# A nanobody against a bacterial short-chain dehydrogenase

Our target is a short-chain dehydrogenase family protein from Oxalobacteraceae. The site we are looking at is mostly helical, with a strand and some loop residues alongside.

Here is the target: MPKTFLSIGCGPGIGLATALRFAKEGYNIILSSRKLESLRKLAEVLGQGGAHVTLMQADASKPAQILELVGRAAIHGELVLHYNAGVLHYDPLGGLQAMPIDQQSSGELSSDLQINLSSALVAIKTALPAMRQQGGGTILLTGGGLALHPSADFLTLSIGKAGLRTAAQALFQPLKKDNIHIGTVTVCQVVDTASDAPRQIAELFWDLHAQARNDWTWEHTFG

And here is our starting binder, a nanobody of 119 residues: EVQLLESGGGLVQPGGSLRLSCAASGRTISDYHMAWFRQAPGKERELVSEISPSLKIYYADSVKGRFTISRDNSKNTLYLQMNSLKPEDTAVYYCNAFEVNESVFSRYWGQGTLVTVSS

Structure prediction before any mutation:
Amino acid sequence: MPKTFLSIGCGPGIGLATALRFAKEGYNIILSSRKLESLRKLAEVLGQGGAHVTLMQADASKPAQILELVGRAAIHGELVLHYNAGVLHYDPLGGLQAMPIDQQSSGELSSDLQINLSSALVAIKTALPAMRQQGGGTILLTGGGLALHPSADFLTLSIGKAGLRTAAQALFQPLKKDNIHIGTVTVCQVVDTASDAPRQIAELFWDLHAQARNDWTWEHTFG
Amino acid sequence: EVQLLESGGGLVQPGGSLRLSCAASGRTISDYHMAWFRQAPGKERELVSEISPSLKIYYADSVKGRFTISRDNSKNTLYLQMNSLKPEDTAVYYCNAFEVNESVFSRYWGQGTLVTVSS
Repeated sequence: MPKTFLSIGCGPGIGLATALRFAKEGYNIILSSRKLESLRKLAEVLGQGGAHVTLMQADASKPAQILELVGRAAIHGELVLHYNAGVLHYDPLGGLQAMPIDQQSSGELSSDLQINLSSALVAIKTALPAMRQQGGGTILLTGGGLALHPSADFLTLSIGKAGLRTAAQALFQPLKKDNIHIGTVTVCQVVDTASDAPRQIAELFWDLHAQARNDWTWEHTFG
Repeated sequence: EVQLLESGGGLVQPGGSLRLSCAASGRTISDYHMAWFRQAPGKERELVSEISPSLKIYYADSVKGRFTISRDNSKNTLYLQMNSLKPEDTAVYYCNAFEVNESVFSRYWGQGTLVTVSS
């Protein structure tokens, strides 16, 4: 079966850079986000390098869509799964907006946590049967320094990053028994998409994937 | 257990049409991701088209605009309508059913049906 890299919540920074890194190694690329239009320019960049790119719309706030997305991707080939979805809130001028808990509705809190954490668990769970049948697989989680130094201004994202780090750590040994490598890159700085940081983070994701099984680790730290 | 039986293959001239069928038995296909794969002589098996339970559809670039995948859940059957056939479409075509859920992982293949496009 062809080697297939699925990016869930792909954007122009870490998501695109990581997809490019796997495309360099001959992976077929599946890009997913809530809006297909946001993916078209990213697909053009990948296509310029000769990559085979498929776009699949899925809203990470809807767990059934993540379940179906991963099932579709498993038909395309042997999976490397990258969960890169996360919620940041922006003011009208484009700056990051603090979201204190008393200024978010219950619906917003639930939706943010679904995207930041619960849908990643759905993606992992859905991928496991296919990865076991394939004789293994790789699960990559985009982490963040908010897992280590949480912020009341970015509470649902902090909880999400802490939860993803917990999942990688807790699942590492059980999944290794099935030849499935779960790992995270804990990104400890604000990433400027125009800088070299996305490429460097992508290299850390590739390194996790490419580790020999006896040398597997579950976390790299950037910054 | 799902059993898949393909039919509708044959010899056709370039520009012609064929409709492949994949009759499923044992379980309903409504919960399955269904797909057509093909394998040309000397080549690896490749994905032609897939259709999800929610009817999201993929086509390989080489067949887009010429092939149409569909499913009829009442007849438990998957179809591939192949129009404007070219010699490079010559292959054995395989039906595939794939289900992923909390308790069950199942993937099933048919035996294949030969399509030959030749003048």

We number each chain sequentially, without an antibody scheme. On the target, one helical stretch presents Leu67, Glu68, Gly71, Arg72, Ala74, Ile75 and His76, and another presents Lys125, Thr126, Pro129, Ala130 and Gln133.

All structures and binding effects here are computed predictions, not experimental findings. Each design is made from, and compared with, the best one so far, which we call the parent.

## F98A

We begin in the binder's CDR3, where Phe98 rests against the target's Gly71, Ala74 and Ile75. The mutation cuts it back to alanine. Here's the takeaway for F98A: predicted binding deteriorates sharply.

The variant has no reliable placement on the target, so we can't read its contacts. Losing the ring may leave a gap that this version of the loop cannot close. We keep the parent.

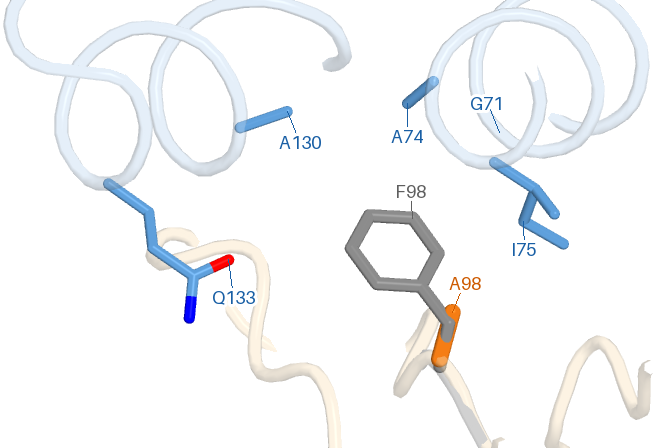
F98A laid onto the parent's pose, with the old side chain gray, the new one orange, and target residues Gly71, Ala74, Ile75, Ala130 and Gln133 blue. The close-ups each come from a single predicted structure, whose polar contacts are dashed; the text counts only contacts that most of the models share.

## F105Y

Further along CDR3, Phe105 lies against the target's Pro129, Ala130 and Gln133. Tyrosine adds a hydroxyl to its ring. As for F105Y, the binder ends up binding far worse in the prediction.

No dependable complex emerges. A buried hydroxyl needs both room and a hydrogen-bond partner, and this patch may not provide them. Phe105 stays.

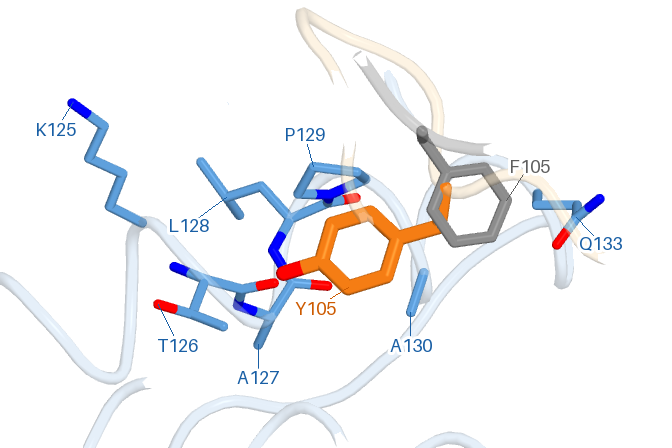
F105Y laid onto the parent's pose, beside target residues including Pro129, Ala130 and Gln133.

## R107Q

Arg107, also in CDR3, donates a hydrogen bond to the backbone of the target's Ala74. This design puts glutamine there. After R107Q, the predicted affinity for the target is lower.

The new contacts are uncertain. Glutamine can donate hydrogen bonds too, but it is shorter and uncharged, so it may not reach the helix as well. We keep arginine.

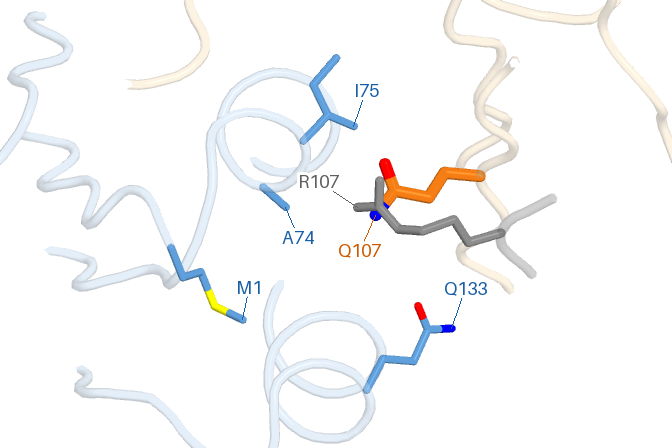
R107Q near the target's Met1, Ala74, Ile75 and Gln133.

## H33W

Now to CDR1, where His33 nestles among the target's Glu68, Gly71, Arg72 and Ile75. Tryptophan gives it a larger ring system. As a result of H33W, much of the computed affinity toward the target is lost.

The binder no longer settles into a clear position, plausibly because the indole is too bulky so close to the helix. The parent stands.

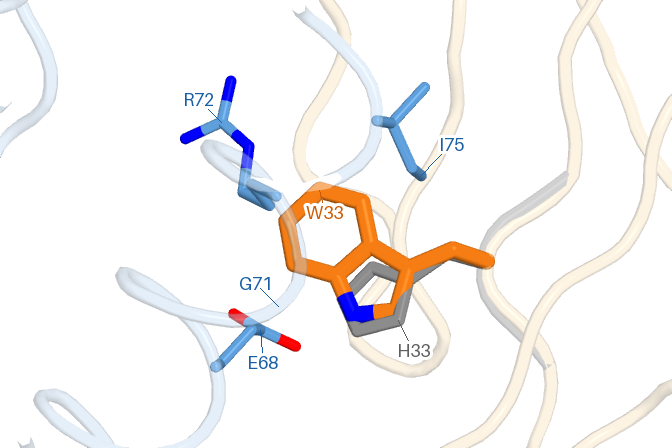
H33W laid onto the parent's pose, with the target's Glu68, Gly71, Arg72 and Ile75.

## H33A

Take the same histidine, with the same neighbors, and shrink it to alanine. The verdict on H33A is greatly reduced binding, as modelled.

Again we have no trustworthy pose. A methyl group is unlikely to crowd anything, so here the probable cost is the packing that the ring supplied. His33 remains.

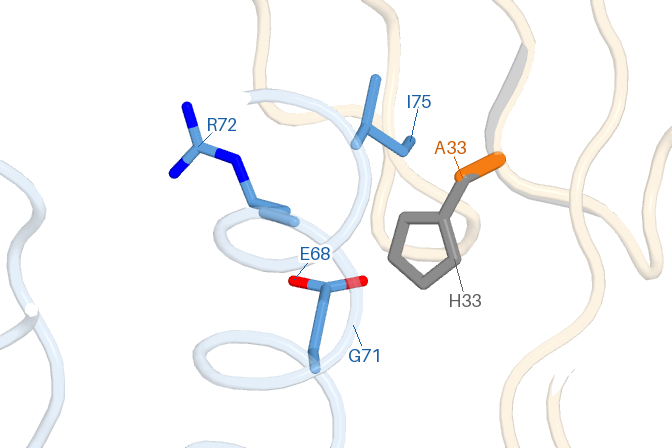
H33A laid onto the parent's pose, with the target's Glu68, Gly71, Arg72 and Ile75.

## A35I + E102Q

Here two mutations come together. Ala35 in CDR1, which just grazes the target's Ile75, becomes isoleucine. Glu102 in CDR3, which leans on the target's Lys125, becomes glutamine. Provided A35I + E102Q is present, the binder's hold on the target is expected to loosen considerably.

The complex is too uncertain to inspect. Isoleucine might crowd the interface, and glutamine gives up a negative charge beside a lysine, but we can't tell which matters. Neither is carried forward.

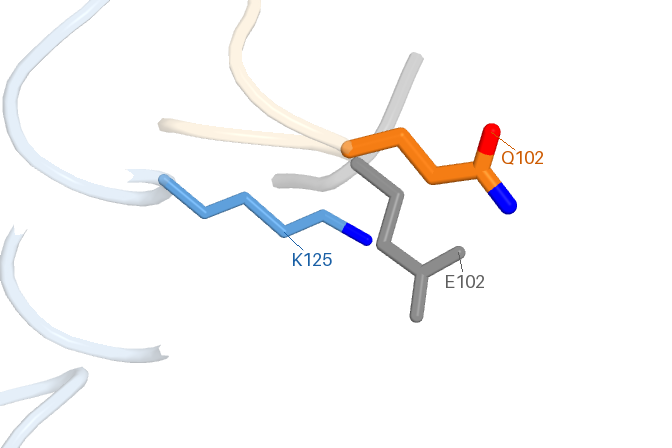
E102Q laid onto the parent's pose, next to the target's Lys125.

## H33M

We return to the binder's His33, on the target helix between Glu68 and Ile75. Methionine offers similar bulk in a flexible, nonpolar form. Here's the takeaway for H33M: modelled binding deteriorates severely.

No clear binding geometry comes out. With larger, smaller and similarly sized replacements all faring poorly, we can infer that histidine's flat shape or its polarity matters as well as its volume. The parent is unchanged.

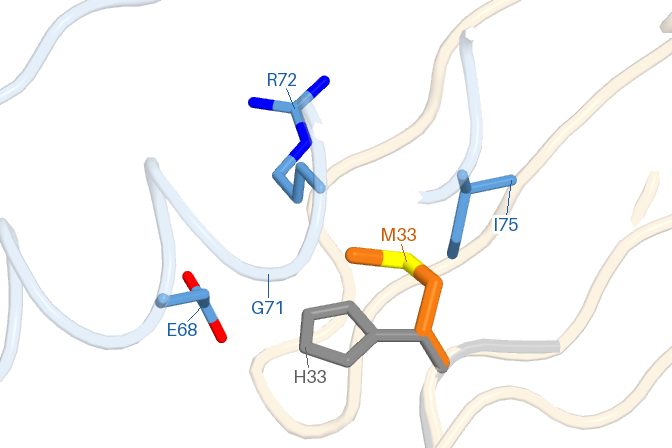
H33M laid onto the parent's pose, with the target's Glu68, Gly71, Arg72 and Ile75.

## E99Y

Glu99 sits in CDR3 and makes no lasting contact with the target. The mutation trades its charge for an aromatic tyrosine. As for E99Y, the binder ends up with better predicted binding.

Tyr99 has no consistent partner either, but contacts appear elsewhere. The binder's framework residue Phe37 meets the target's Met1, its Lys56 gains a hydrogen bond to the target's Gln57, and its Glu102 forms a backbone hydrogen bond with the target's Lys125. The effect is probably indirect, perhaps through the way the loop sits. This design becomes the parent.

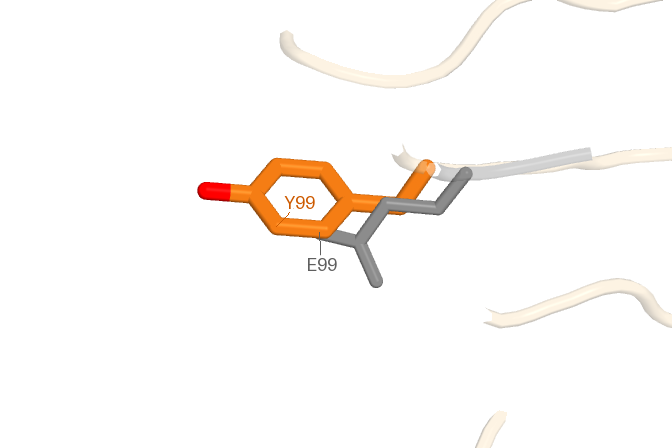
E99Y, with no target residue close enough to be drawn.

## S106R

The binder's Ser106 lies between Phe105 and Arg107 and has no regular partner on the target. It now becomes arginine. After S106R, the computed affinity for the target is higher.

Arg106 doesn't engage the target steadily either, so the contacts don't explain the gain. The new parent carries E99Y + S106R.

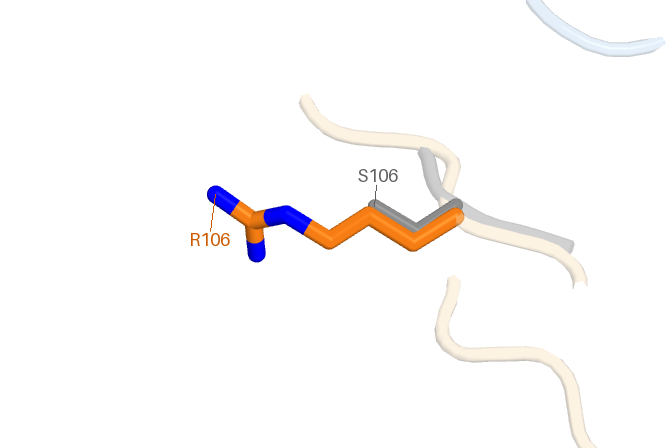
S106R, with no target residue near enough to show.

## K56R + I57G

Over in CDR2, Lys56 hydrogen-bonds to the backbone of the target's Gln57 and forms a salt bridge with its Glu68. The neighboring Ile57 brushes the target's Arg72. They become arginine and glycine, respectively. As a result of K56R + I57G, a great deal of predicted affinity is lost.

We can't place this variant with any certainty. Arginine keeps the charge but changes its geometry, while glycine may make the backbone too flexible. Either could be responsible, and both are left behind.

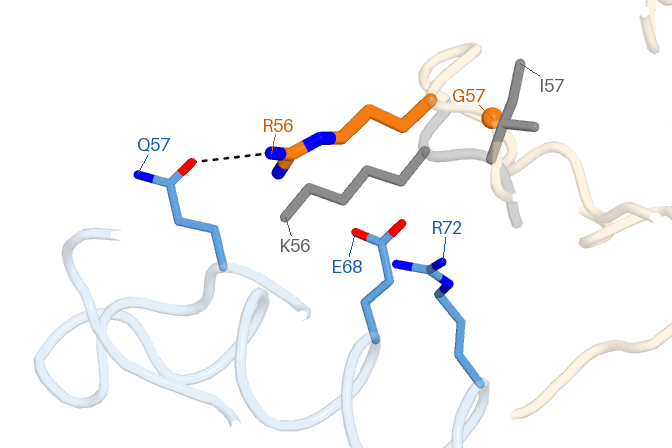
K56R + I57G near the target's Gln57, Glu68 and Arg72.

## F98A + N101T

In the current parent, the binder's Phe98 contacts the target's Gly71 and Ile75, and its Asn101 skims the target's Leu67. This design changes these CDR3 residues to alanine and threonine. The verdict on F98A + N101T is greatly improved predicted binding.

Ala98 still meets the target's Ile75, and Thr101 lightly touches its Leu67 and Thr126. Around them the contacts shift. The binder's Val100, Glu102 and Phe105 pick up the target's Gly71, Leu67 and Ala74, respectively. Meanwhile the binder's His33, Leu47 and Phe105 give up packing against the target's Gly71, Ile75 and Gln133, in that order.

It looks as though CDR3 reseats itself, with Val100 taking over at Gly71. Remember that F98A alone is very costly in the starting design. Here it comes with N101T, in a loop already carrying Tyr99 and Arg106, so we can't credit either new mutation alone. The pair goes forward as the parent.

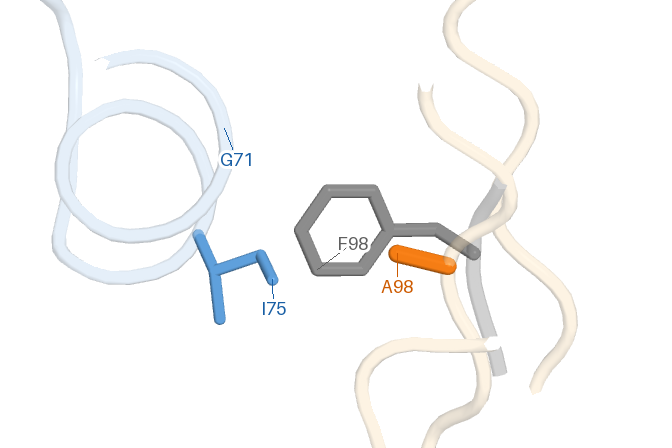
F98A beside the target's Gly71 and Ile75.

## T101V

The binder's Thr101 makes only glancing contact with the target's Leu67 and Thr126. Valine has nearly the same shape, with a methyl in place of the hydroxyl. With T101V present, the binder's hold on the target is predicted to loosen a great deal.

Val101 still grazes Leu67 but not Thr126, and the binder's Glu102 loses its packing against the target's Leu67 and Lys125. That suggests threonine's hydroxyl helps shape the loop and position its neighbor. We keep Thr101.

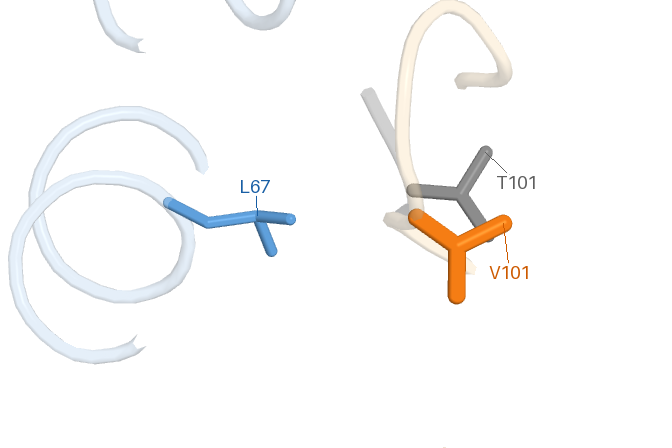
T101V next to the target's Leu67.

## H33Y + I57Y

The binder's His33 now sits against the target's Glu68, Arg72 and Ile75, while its Ile57 just reaches that same Arg72. Both become tyrosine. Here's the takeaway for H33Y + I57Y: computed binding deteriorates sharply.

Tyr33 keeps histidine's partners, Tyr57 makes a backbone hydrogen bond with Arg72, and the binder's Lys56 gains a salt bridge to Glu68. But the binder's Phe37, Glu50 and Ser52 lose their packing against the target's Ile75, His76 and Glu68, respectively. The added bulk may nudge the binder off its seat, though we can't say which tyrosine does it. The parent stays.

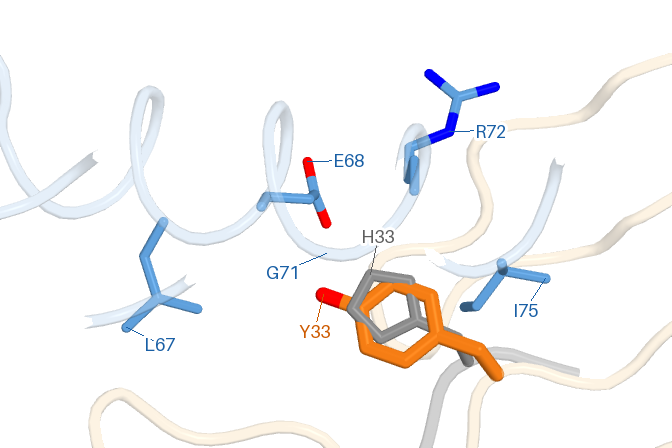
H33Y among the target's Leu67, Glu68, Gly71, Arg72 and Ile75.

## P53H

Pro53 in CDR2 has only a faint contact with the target's Glu68. The mutation makes it histidine. As for P53H, the binder ends up binding much worse in the model.

His53 touches Glu68 just as faintly, and the binder's Lys56 again gains its salt bridge. However, the binder's His33, Glu50 and Ser52 stop packing against the target's Arg72, His76 and Glu68, respectively. Proline restricts the backbone, and it probably holds the flanking serines in place. We keep it.

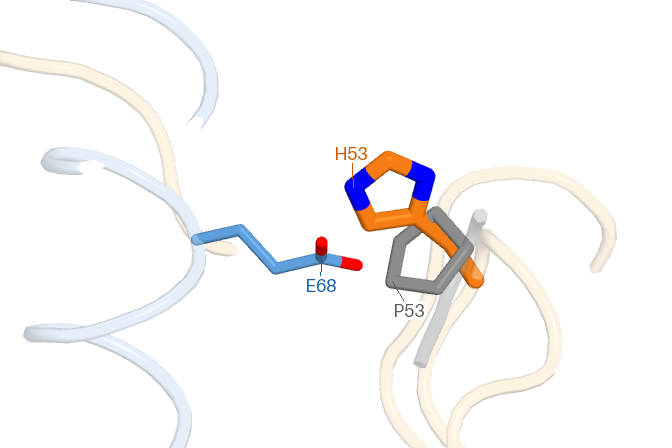
P53H beside the target's Glu68.

## H33A in the current parent

This design puts alanine at binder position 33 alongside the remodelled CDR3, removing the ring that lies against the target's Glu68, Arg72 and Ile75. After H33A, the predicted affinity for the target is far lower.

Ala33 scarcely reaches Ile75. The binder's Lys56 gains packing and a salt bridge with Glu68, and its Val100 meets Ile75. Yet its Phe37 leaves Ile75, and its Glu50 loses packing against the target's Arg72 and His76. Histidine seems to support the surrounding contacts as well as its own, and the parent is retained.

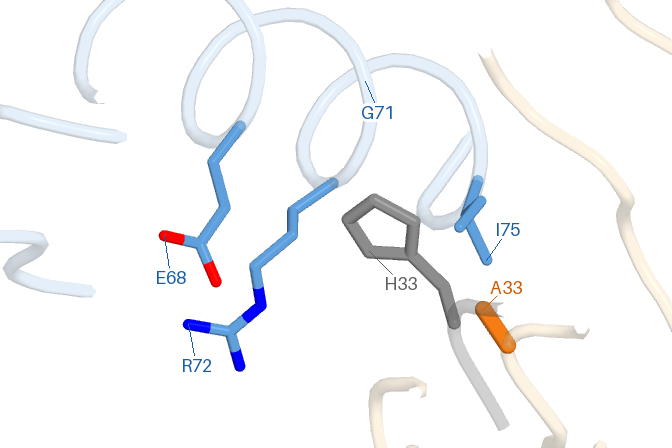
H33A with the target's Glu68, Gly71, Arg72 and Ile75.

## F98A + E99Y + N101T + S106R

The best design overall carries these four mutations, all in CDR3. It is predicted to bind far better than the start, with a well-defined modelled interface.

Here is its sequence: EVQLLESGGGLVQPGGSLRLSCAASGRTISDYHMAWFRQAPGKERELVSEISPSLKIYYADSVKGRFTISRDNSKNTLYLQMNSLKPEDTAVYYCNAAYVTESVFRRYWGQGTLVTVSS

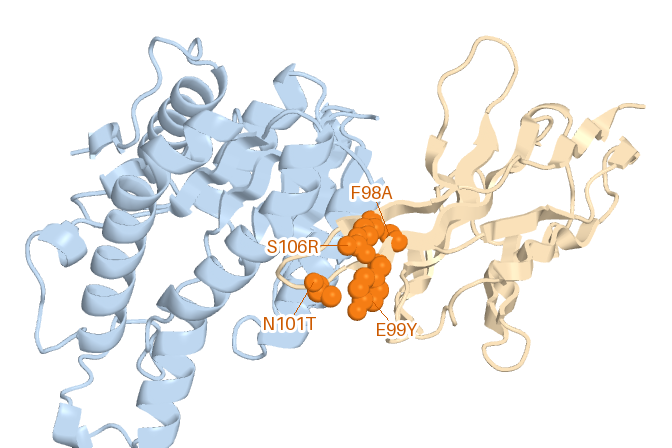
The whole final complex, with the target pale blue, the binder pale orange, and the side chains of F98A + E99Y + N101T + S106R as orange spheres.

So what does this target want? The predictions favor covering its hydrophobic Ile75 with the binder's His33, Phe37, Ala98, Phe105 and Arg107. Histidine outperforms every replacement tried at 33, and arginine is preferred to glutamine at 107. Position 105, which also covers the target's Pro129 and Ala130, favors a ring without a hydroxyl.

The polar part of the helix gets polar partners from CDR2. The binder's acidic Glu50 pairs with the target's Arg72 and hydrogen-bonds to its His76, which the binder's Leu47 and Tyr58 also flank. The small hydroxyl side chains of the binder's Ser52 and Ser54 hydrogen-bond to the target's Glu68.

The predictions also favor binder residues that touch the target little or not at all: Pro53, Tyr99, Thr101 and Arg106. Alanine at 98 is supported only in the company of those last three. They weigh against histidine at 53, valine at 101, and the pairs A35I + E102Q, K56R + I57G and H33Y + I57Y. And they caution against judging a design by one attractive contact: every design that gains the Lys56 salt bridge while losing Glu50's packing against the target's His76 is predicted to bind far worse.